Engineer: What chemical problem does this site pose for a binder?

Analyst: The target is a C-GCAxxG-C-C family protein from Desulfosporosinus, and the site is a mixed one. Aromatic and greasy helix side chains sit beside acidic groups and an arginine, so a binder has to bury apolar surface without leaving charges unpaired. Every effect on binding described here comes from a structure prediction model, not from a laboratory test, and whether any of these designs really binds is unknown.

Engineer: These are the starting sequences, with residues counted sequentially along each chain rather than by an antibody scheme.
Target: MLEKKEFLTTIERQAAHYFSKGYNCCQSVLLAANDLWELNLDQGIIAAGRFFQHGMGCGSICGALIGAQMVLGILDNRYETKLSNKYARKLSEEFNQTFSSTQCSELRKKQSIMDKIGYKGCQRITFMTAGVFYEFWESVNGNQTPGVSRYSDVK
Starting nanobody: QVQLVESGGGLVQAGGSLRLSCAASRSDLSRSLMGWYRQAPGKQRELVADITSNGITNYADSVKGRFTIARDNAKNTAYLQMNSLKPEDTAVYYCNALRFGRRPISLWGQGTQVTVSS

Computed backbone of the complex, before any changes:
């Protein structure tokens, strides 16, 4: 029997690992996916994530979400899934449902004092975003039925 | 049909060592993440260690420094070297193979008993 929990814990652990090694939230999501989907990403792609930390330095869009969106585009291309632009919106909506904001400044306000001191809140958001992405990717490939309406197109 | 074949379990005294192996027969699992989970009676299955196809390892805190995971990609086999065994390590050990891909694949072995006597 297939168990999606192992996939979730695996990608979350991998993202947390890279964050603990000093990569930012965007890069950590990219690197986790790079390992697990064996994407062989060029180092220039990883470097391109460098300035998305801290909501691009101004508390804007969460860098982990940006990393997830980059992974979505990479997997869409690799597997030729031909996802429409609405899937970028759907992924952002799933992120927002999980964390109640897409803005880095708002996400940081919700962190405990202990989490803020060690960047553990940013690490938690980072690895949880990798998990949100995996569930989103799995749902994209499962195609929506009438009982799974969140990701369904109009029927 | 079983797609993962585990071996190497058994009874050992505390402080002893065992080496588990897990061979995957399917060629589409050659790039899978392979790992070991364990389940003691009445407890939930927990991760012990895993290793990516390119050699990145992860260990549960309870086994770090005592257990070593390795893989031989040519044989599509993962190994778990268990040193300094404790009675608390007694469990059924299961091999698992995960492939992310477009559609995820997760397969489990039948389990092998490891019993550590005090």
């Amino acid at each position: 029997m297939l168990e999606k929990k192992e996939f979730l814990t695996t990608i979350e652990r991998q993202a947390a690992h890279y964050f603990s090694k000093g990569y930012n939230c965007c890069q950590s999501v990219l690197l986790a996916a790079n390992d697990l989907w064996e994407l062989n990403l060029d180092q220039g792609i990883i470097a391109a994530g460098r300035f998305f930390q801290h909501g691009m330095g101004c508390g804007s869009i969460c860098g982990a979400l940006i990393g997830a969106q980059m992974v979505l585009g990479i997997l869409d291309n690799r597997y030729e899934t031909k996802l429409s632009n609405k899937y970028a919106r759907k992924l952002s909506e799933e992120f927002n449902q999980t964390f109640s904001s897409t803005q880095c400044s708002e996400l940081r306000k919700k962190q405990s004092i202990m989490d803020k001191i060690g960047y553990k809140g940013c690490q938690r958001i980072t690895f949880m975003t990798a998990g949100v992405f995996y569930e989103f990717w799995e749902s994209v490939n499962g195609n929506q039925t009438p009982g799974v309406s969140r990701y369904s197109d109009v029927k | 049909q079983v797609q993962l074949v585990e071996s190497g379990g058994g009874l050992v005294q505390a402080g002893g060592s065992l080496r588990l192996s897990c061979a995957a027969s399917r060629s589409d699992l050659s790039r899978s993440l392979m790992g070991w989970y364990r389940q003691a009676p009445g407890k939930q299955r927990e991760l012990v260690a895993d290793i990516t196809s390119n050699g990145i390892t992860n260990y549960a805190d309870s086994v770090k420094g005592r257990f070593t995971i390795a893989r031989d990609n040519a044989k599509n086999t993962a190994y778990l070297q268990m040193n300094s065994l404790k009675p608390e390590d007694t469990a059924v050990y299961y091999c698992n193979a995960l492939r992310f891909g477009r559609r995820p694949i997760s397969l489990w072995g039948q389990g092998t008993q490891v019993t550590v006597s005090s």

Engineer: What holds the starting complex together?

Analyst: In the model, CDR3 does most of the work. Binder Phe100 lies among target Phe7, Thr10, Leu36, Trp37 and Tyr134, while Leu98 covers Glu6 and Phe7. The backbone of Gly101 hydrogen-bonds to Trp37 and Trp137. In CDR2, Asp50 forms a salt bridge with target Arg13, Asn58 rests against the same arginine, and Ser53 hydrogen-bonds to Glu38.

Engineer: Take the mutant Asn58Leu/Phe100Asp/Ser106Asp. Two of its substitutions put acids in CDR3, where Phe100 and Ser106 both touch target Phe7. What happens?

Analyst: The modelled interaction gets far weaker, and the starting design remains the current lead. The prediction gives no reliable placement for the new side chains, so only the old contacts can be read. Asp100 has neither the ring nor the greasy surface of Phe100, which probably suits the aromatic cluster poorly. The three changes come together, so their shares can't be separated.

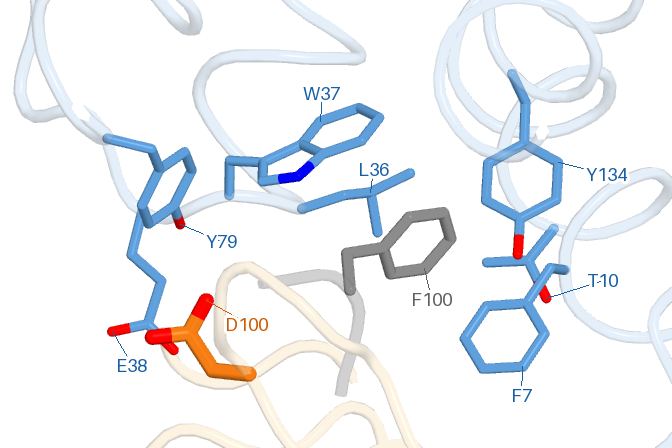
Close-up of Phe100Asp, with the old side chain gray and the new one orange, laid onto the earlier design's pose beside target residues Phe7, Thr10, Leu36, Trp37, Glu38, Tyr79 and Tyr134 in blue. Only one of the repeated predictions is pictured each time, with dashes for its possible hydrogen bonds; only those that persist from model to model count as bonds in the text.

Engineer: And Arg31Tyr/Phe100Ser/Arg102Leu? Arg31 is in CDR1 against target Glu38, and Arg102 reaches Tyr79, Thr81 and Asn141.

Analyst: Far weaker again, so the lead doesn't change. No dependable pose emerges for the mutant. What it puts at risk is clear: Arg31 beside an acid, the Phe100 ring in its cluster, and the Arg102 side chain with its hydrogen bond to Asn141. Serine is small and polar, so it likely can't replace the aromatic surface of Phe100.

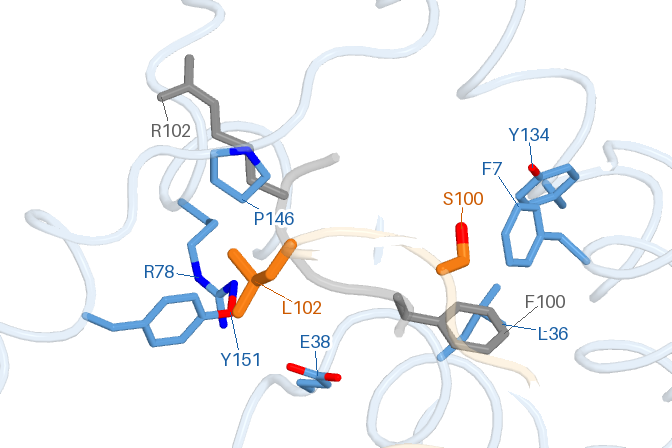
Close-up of Phe100Ser and Arg102Leu with target residues Phe7, Leu36, Glu38, Arg78, Tyr134, Pro146 and Tyr151.

Engineer: The next mutant, Asn58Phe/Leu98Phe, adds aromatic bulk in CDR2 near Arg13 and in CDR3 over Glu6 and Phe7. Does the extra surface help?

Analyst: It doesn't; the modelled interaction becomes far weaker and the mutant is dropped. Neither phenylalanine is placed with confidence. Both are larger than the residues they replace, so crowding is a possible cause, but there are no new contacts to confirm it or to say which substitution matters more.

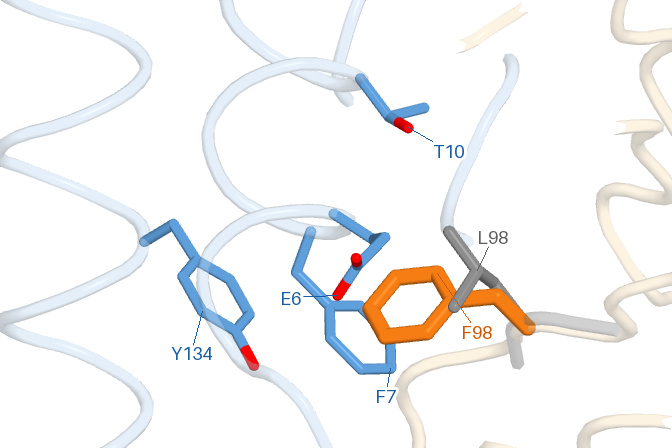
Close-up of Leu98Phe, laid onto the earlier design's pose, with target residues Glu6, Phe7, Thr10 and Tyr134.

Engineer: Now Thr52Gln/Arg102Lys. Thr52 in CDR2 has no steady target contact, and Arg102 becomes a different positive residue.

Analyst: This mutant gives a stronger modelled interaction and becomes the current lead. Gln52 gains a hydrogen bond to target Gln14. Lys102 keeps its place against Tyr79 and its backbone hydrogen bond to Trp137, but the contacts to Thr81 and Asn141 disappear. The new polar contact at Gln14 may outweigh those losses, though the two substitutions aren't tested apart.

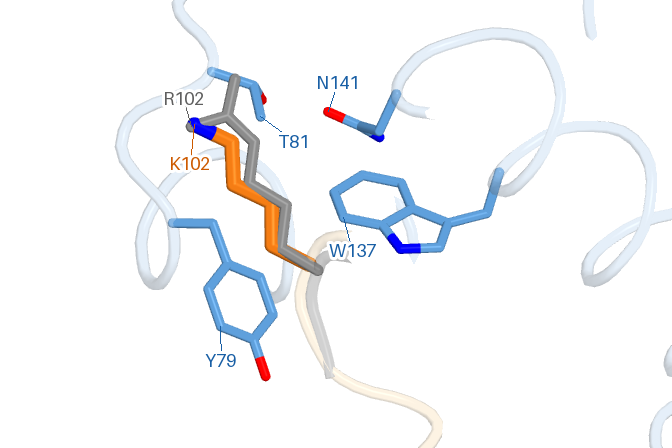
Close-up of Arg102Lys with target residues Tyr79, Thr81, Trp137 and Asn141.

Engineer: On that lead, consider Leu33Phe/Ser53Gly. Leu33, in CDR1, only grazes Thr10, Arg13 and Leu36, while Ser53 hydrogen-bonds to Glu38.

Analyst: The interaction is predicted to be far weaker, and the lead stays. Phe33 does gain fuller contact with Thr10, Gln14 and Leu36. Gly53, having no side chain, loses the bond to Glu38, and the backbone hydrogen bonds from Gly101 to Trp37 and Trp137 vanish too. The extra aromatic contact apparently doesn't repay those polar losses.

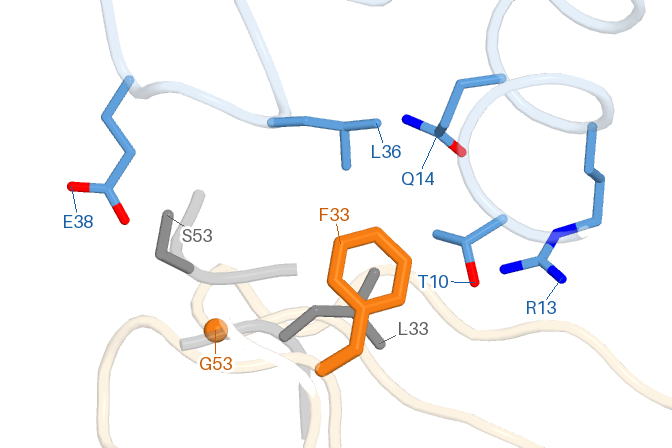
Close-up of Leu33Phe and Ser53Gly with target residues Thr10, Arg13, Gln14, Leu36 and Glu38.

Engineer: What about Phe100Leu/Gly101Ala? Both are modest changes at the centre of CDR3, and position 100 stays greasy.

Analyst: Modest or not, they leave the modelled interaction far weaker, and the lead is kept. The pose is no longer trustworthy. Leu100 is apolar but has no ring, so aromaticity may matter at this position beyond greasiness alone. Ala101 changes at the same time, so the loss can't be assigned to either one.

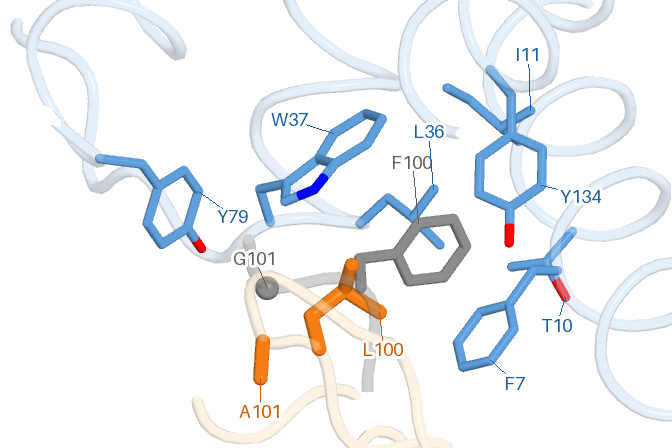
Close-up of Phe100Leu and Gly101Ala with target residues Phe7, Thr10, Ile11, Leu36, Trp37, Tyr79 and Tyr134.

Engineer: Next is Gln52Asn/Leu98His: a shorter amide opposite Gln14, and a more polar ring over Glu6 and Phe7.

Analyst: Far weaker in the model, so the mutant isn't carried forward. Neither new side chain settles into a credible position. Histidine is more polar than leucine, which is a plausible handicap against Phe7, but the shortened residue 52 may contribute as well.

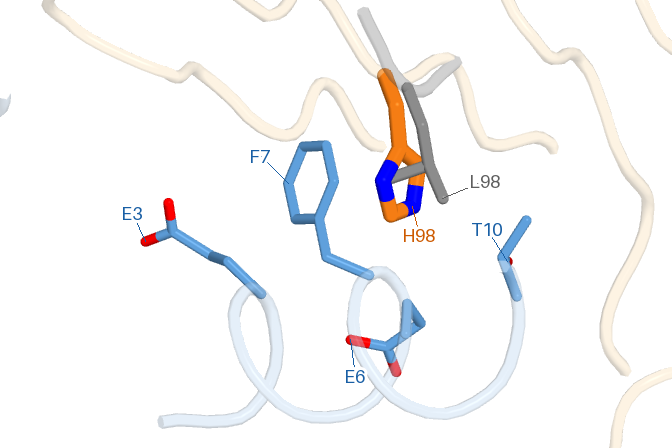
Close-up of Leu98His, laid onto the earlier design's pose, with target residues Glu3, Glu6, Phe7 and Thr10.

Engineer: Then Asp50Val/Arg99Lys/Gly101Leu. Asp50 holds the salt bridge with Arg13, Arg99 lies only lightly near Phe7, and Gly101 bonds through its backbone.

Analyst: The result is a far weaker modelled interaction, and the lead stands. Valine can't form the salt bridge, and no well-defined pose shows anything replacing it. Leu101 also adds a bulky side chain where glycine has none, which could disturb the neighbouring backbone contacts. The combination hides which change costs most.

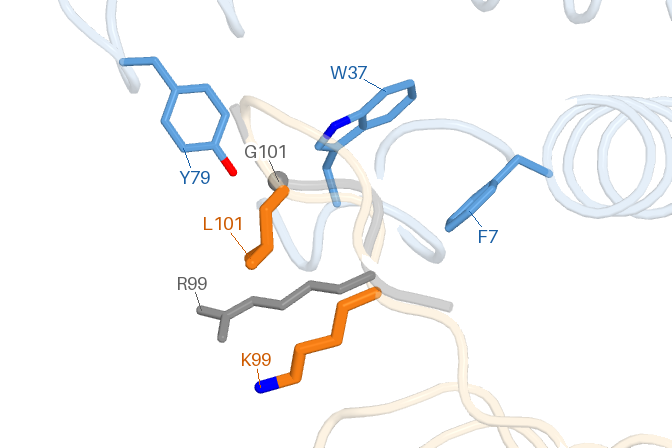
Close-up of Gly101Leu and Arg99Lys with target residues Phe7, Trp37 and Tyr79.

Engineer: Gly101Arg/Arg103Phe puts a long charged residue at 101 and an aromatic one at 103, where the arginine only skims Asn141, Gly142 and Asn143.

Analyst: Weaker, though not drastically so, and the lead is unchanged. This time the contacts are readable. Phe103 settles against Asn141 and Arg150, while residue 101 keeps its backbone hydrogen bond to Trp37 but loses the one to Trp137. That lost bond may cost more than the new contact at 103 returns.

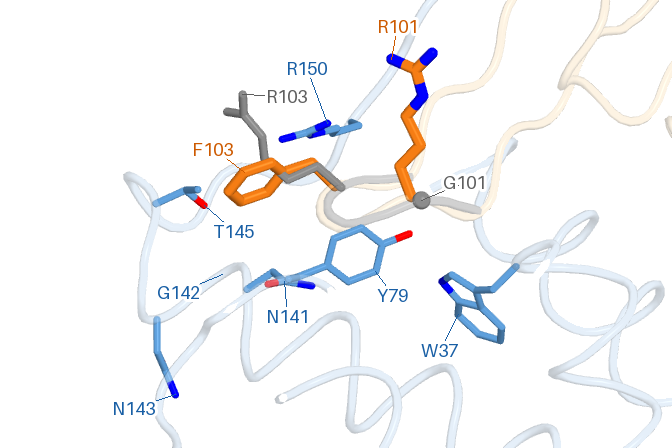
Close-up of Gly101Arg and Arg103Phe with target residues Trp37, Tyr79, Asn141, Gly142, Asn143, Thr145 and Arg150.

Engineer: How does Gln52Arg/Ser53Asp/Leu98Ile fare? It brings a positive and a negative charge into CDR2 and a branched apolar residue into CDR3.

Analyst: The modelled interaction is far weaker, and the lead survives. Arg52 makes a salt bridge with target Asp35, and Ile98 still covers Glu6 and Phe7. However, Asp53 loses the hydrogen bond to Glu38, the whole pose shifts, and Phe100 leaves Phe7 and Thr10. An added acid near Glu38 is probably unfavourable, but the shift can't be pinned on one substitution.

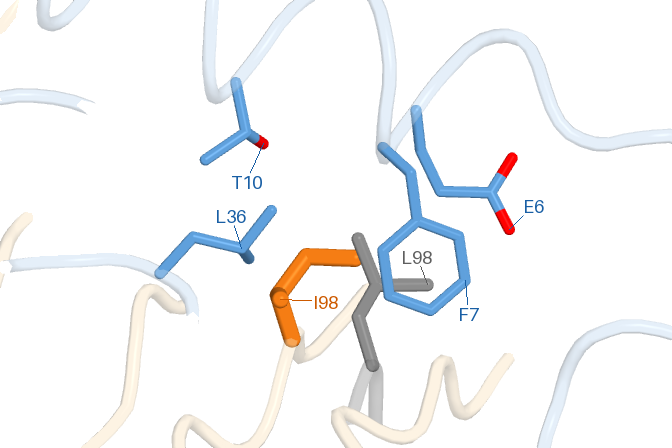
Close-up of Leu98Ile with target residues Glu6, Phe7, Thr10 and Leu36.

Engineer: Ser106Gly/Leu107Tyr changes the end of CDR3. Ser106 touches Glu3 and Phe7; Leu107 has no steady contact.

Analyst: The modelled interaction gets stronger, and this mutant is the new current lead. The direct contacts don't explain it well: Gly106 touches Glu3 and Phe7 less than serine does, and Tyr107 only brushes Glu3. Nearby, Pro104 now reaches Trp137 and Trp108 reaches Glu3, so the benefit may be indirect.

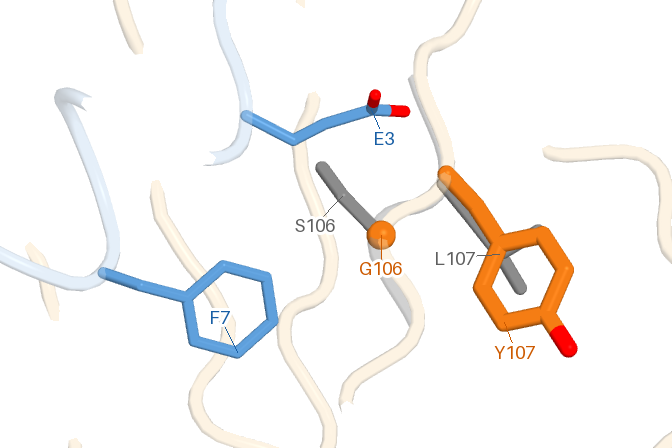
Close-up of Ser106Gly and Leu107Tyr with target residues Glu3 and Phe7.

Engineer: From there, Asn58Asp/Gly101Arg/Ile105Met places an acid near Arg13, returns arginine to 101, and alters Ile105, which lies lightly against Phe7.

Analyst: Far weaker, and the lead is retained. An acid near Arg13 looks sensible on charge alone, yet the model finds no convincing arrangement for the mutant. Arginine's bulk in place of glycine is one possible cause, with the other two substitutions left unresolved.

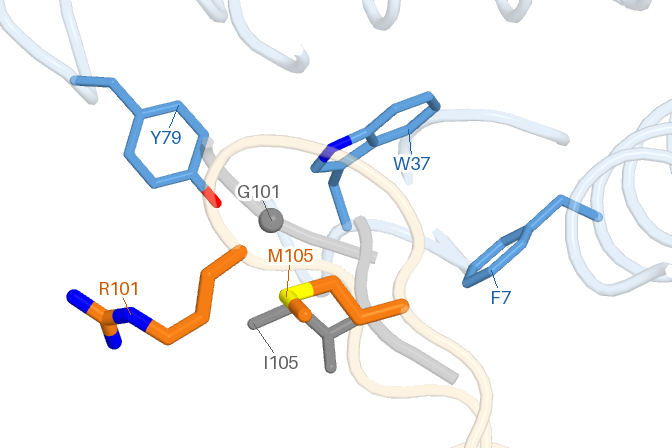
Close-up of Gly101Arg and Ile105Met, laid onto the earlier design's pose, with target residues Phe7, Trp37 and Tyr79.

Engineer: Asp50Tyr/Gln52Thr/Pro104Leu gives up the Arg13 salt bridge and the Gln14 hydrogen bond from residue 52. What replaces them?

Analyst: Broader contact does, and the modelled interaction gets stronger, making this the current lead. Tyr50 covers Thr10, Arg13 and Gln14 and hydrogen-bonds to Gln14. Leu104 keeps Phe7, Tyr134 and Trp137 and adds Trp37 and Glu138. Asn58 also gains a hydrogen bond to Arg13. The larger apolar and aromatic surface plausibly compensates for the lost charge pair.

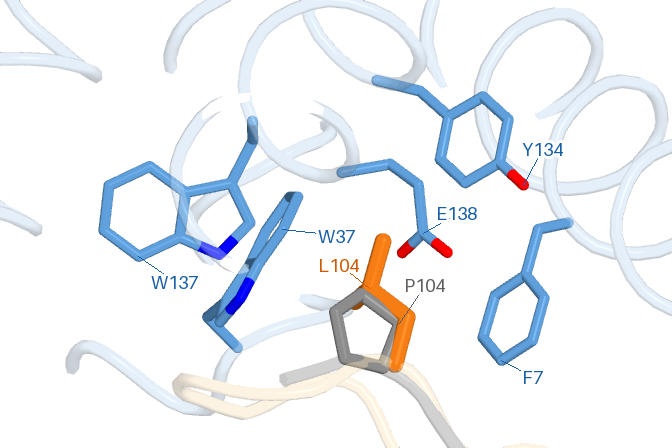
Close-up of Pro104Leu with target residues Phe7, Trp37, Tyr134, Trp137 and Glu138.

Engineer: Does Tyr50Asp/Lys102Arg/Leu104Pro, which restores the starting residues at those three positions, do any better?

Analyst: No, the modelled interaction weakens, and the lead holds. Asp50 regains its salt bridge with Arg13, and Arg102 recovers Thr81 and a backbone hydrogen bond to Asn141. Against that, Pro104 loses Trp37, Trp137 and Glu138, and the hydrogen bonds to Arg13 from Asn58 and from the backbone of Tyr59 go. The recovered polar contacts seem not to make up for the lost surface.

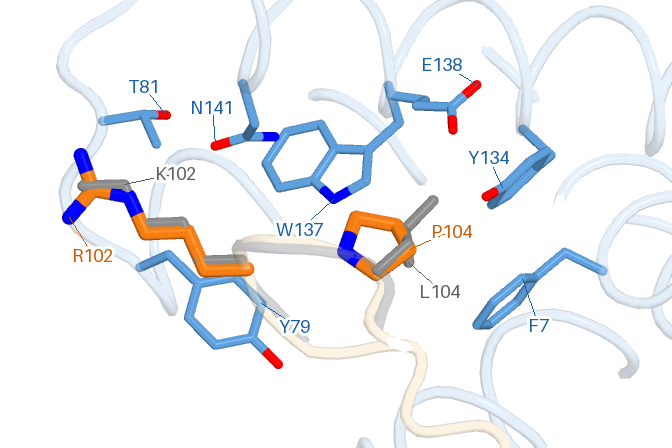
Close-up of Lys102Arg and Leu104Pro with target residues Phe7, Tyr79, Thr81, Tyr134, Trp137, Glu138 and Asn141.

Engineer: And Tyr50Leu/Leu104Asn, which makes 50 apolar and 104 polar?

Analyst: That mutant also has a weaker modelled interaction and isn't adopted. Leu50 keeps only Thr10, losing Arg13 and Gln14. Asn104 gains a hydrogen bond to Glu138 but loses both tryptophans, Trp37 and Trp137. A polar side chain is probably a poor match for that aromatic surface, though the change at 50 may share the blame.

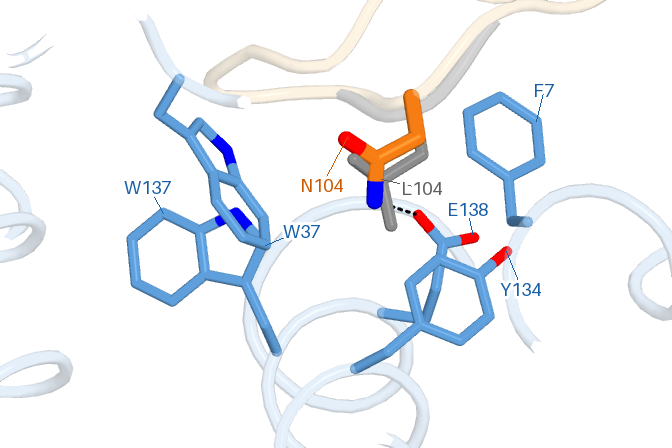
Close-up of Leu104Asn with target residues Phe7, Trp37, Tyr134, Trp137 and Glu138.

Engineer: Which design is best overall, then?

Analyst: The Asp50Tyr/Gln52Thr/Pro104Leu mutant. Relative to the start it carries Asp50Tyr, Arg102Lys, Pro104Leu, Ser106Gly and Leu107Tyr; residue 52 is threonine again. Its modelled interaction is far stronger than the starting design's.
Final nanobody: QVQLVESGGGLVQAGGSLRLSCAASRSDLSRSLMGWYRQAPGKQRELVAYITSNGITNYADSVKGRFTIARDNAKNTAYLQMNSLKPEDTAVYYCNALRFGKRLIGYWGQGTQVTVSS

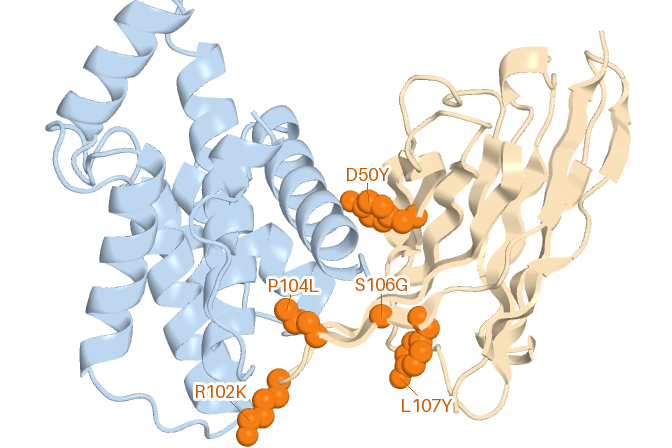
The whole final complex, with the target pale blue, the binder pale orange, and the side chains that differ from the start shown as orange spheres.

Engineer: What does this target want from a binder?

Analyst: The predictions favor an aromatic residue at 100, set among Phe7, Thr10, Leu36 and Trp37; aspartate, serine and leucine all appear in far weaker mutants. They favor leucine at 98 over phenylalanine, histidine or isoleucine, and glycine at 101, where alanine, leucine and arginine all accompany losses. Leucine at 104 suits the Trp37 and Trp137 surface better than proline or asparagine appears to.

In CDR2, tyrosine at 50 spreads over Thr10, Arg13 and Gln14, and looks preferable to aspartate or leucine. Keeping Asn58 by Arg13 and Ser53 by Glu38 is also favored. Lysine at 102 appears in every later lead, but its own effect is never isolated, and residue 52 gives no clear rule.

What to avoid is polar or charged replacement in the aromatic cluster, side-chain bulk at 101, and trading away the Glu38 hydrogen bond for extra contact elsewhere. Nearly all these substitutions are tested in combination, so each preference is a lead to follow, not a proven single-residue effect.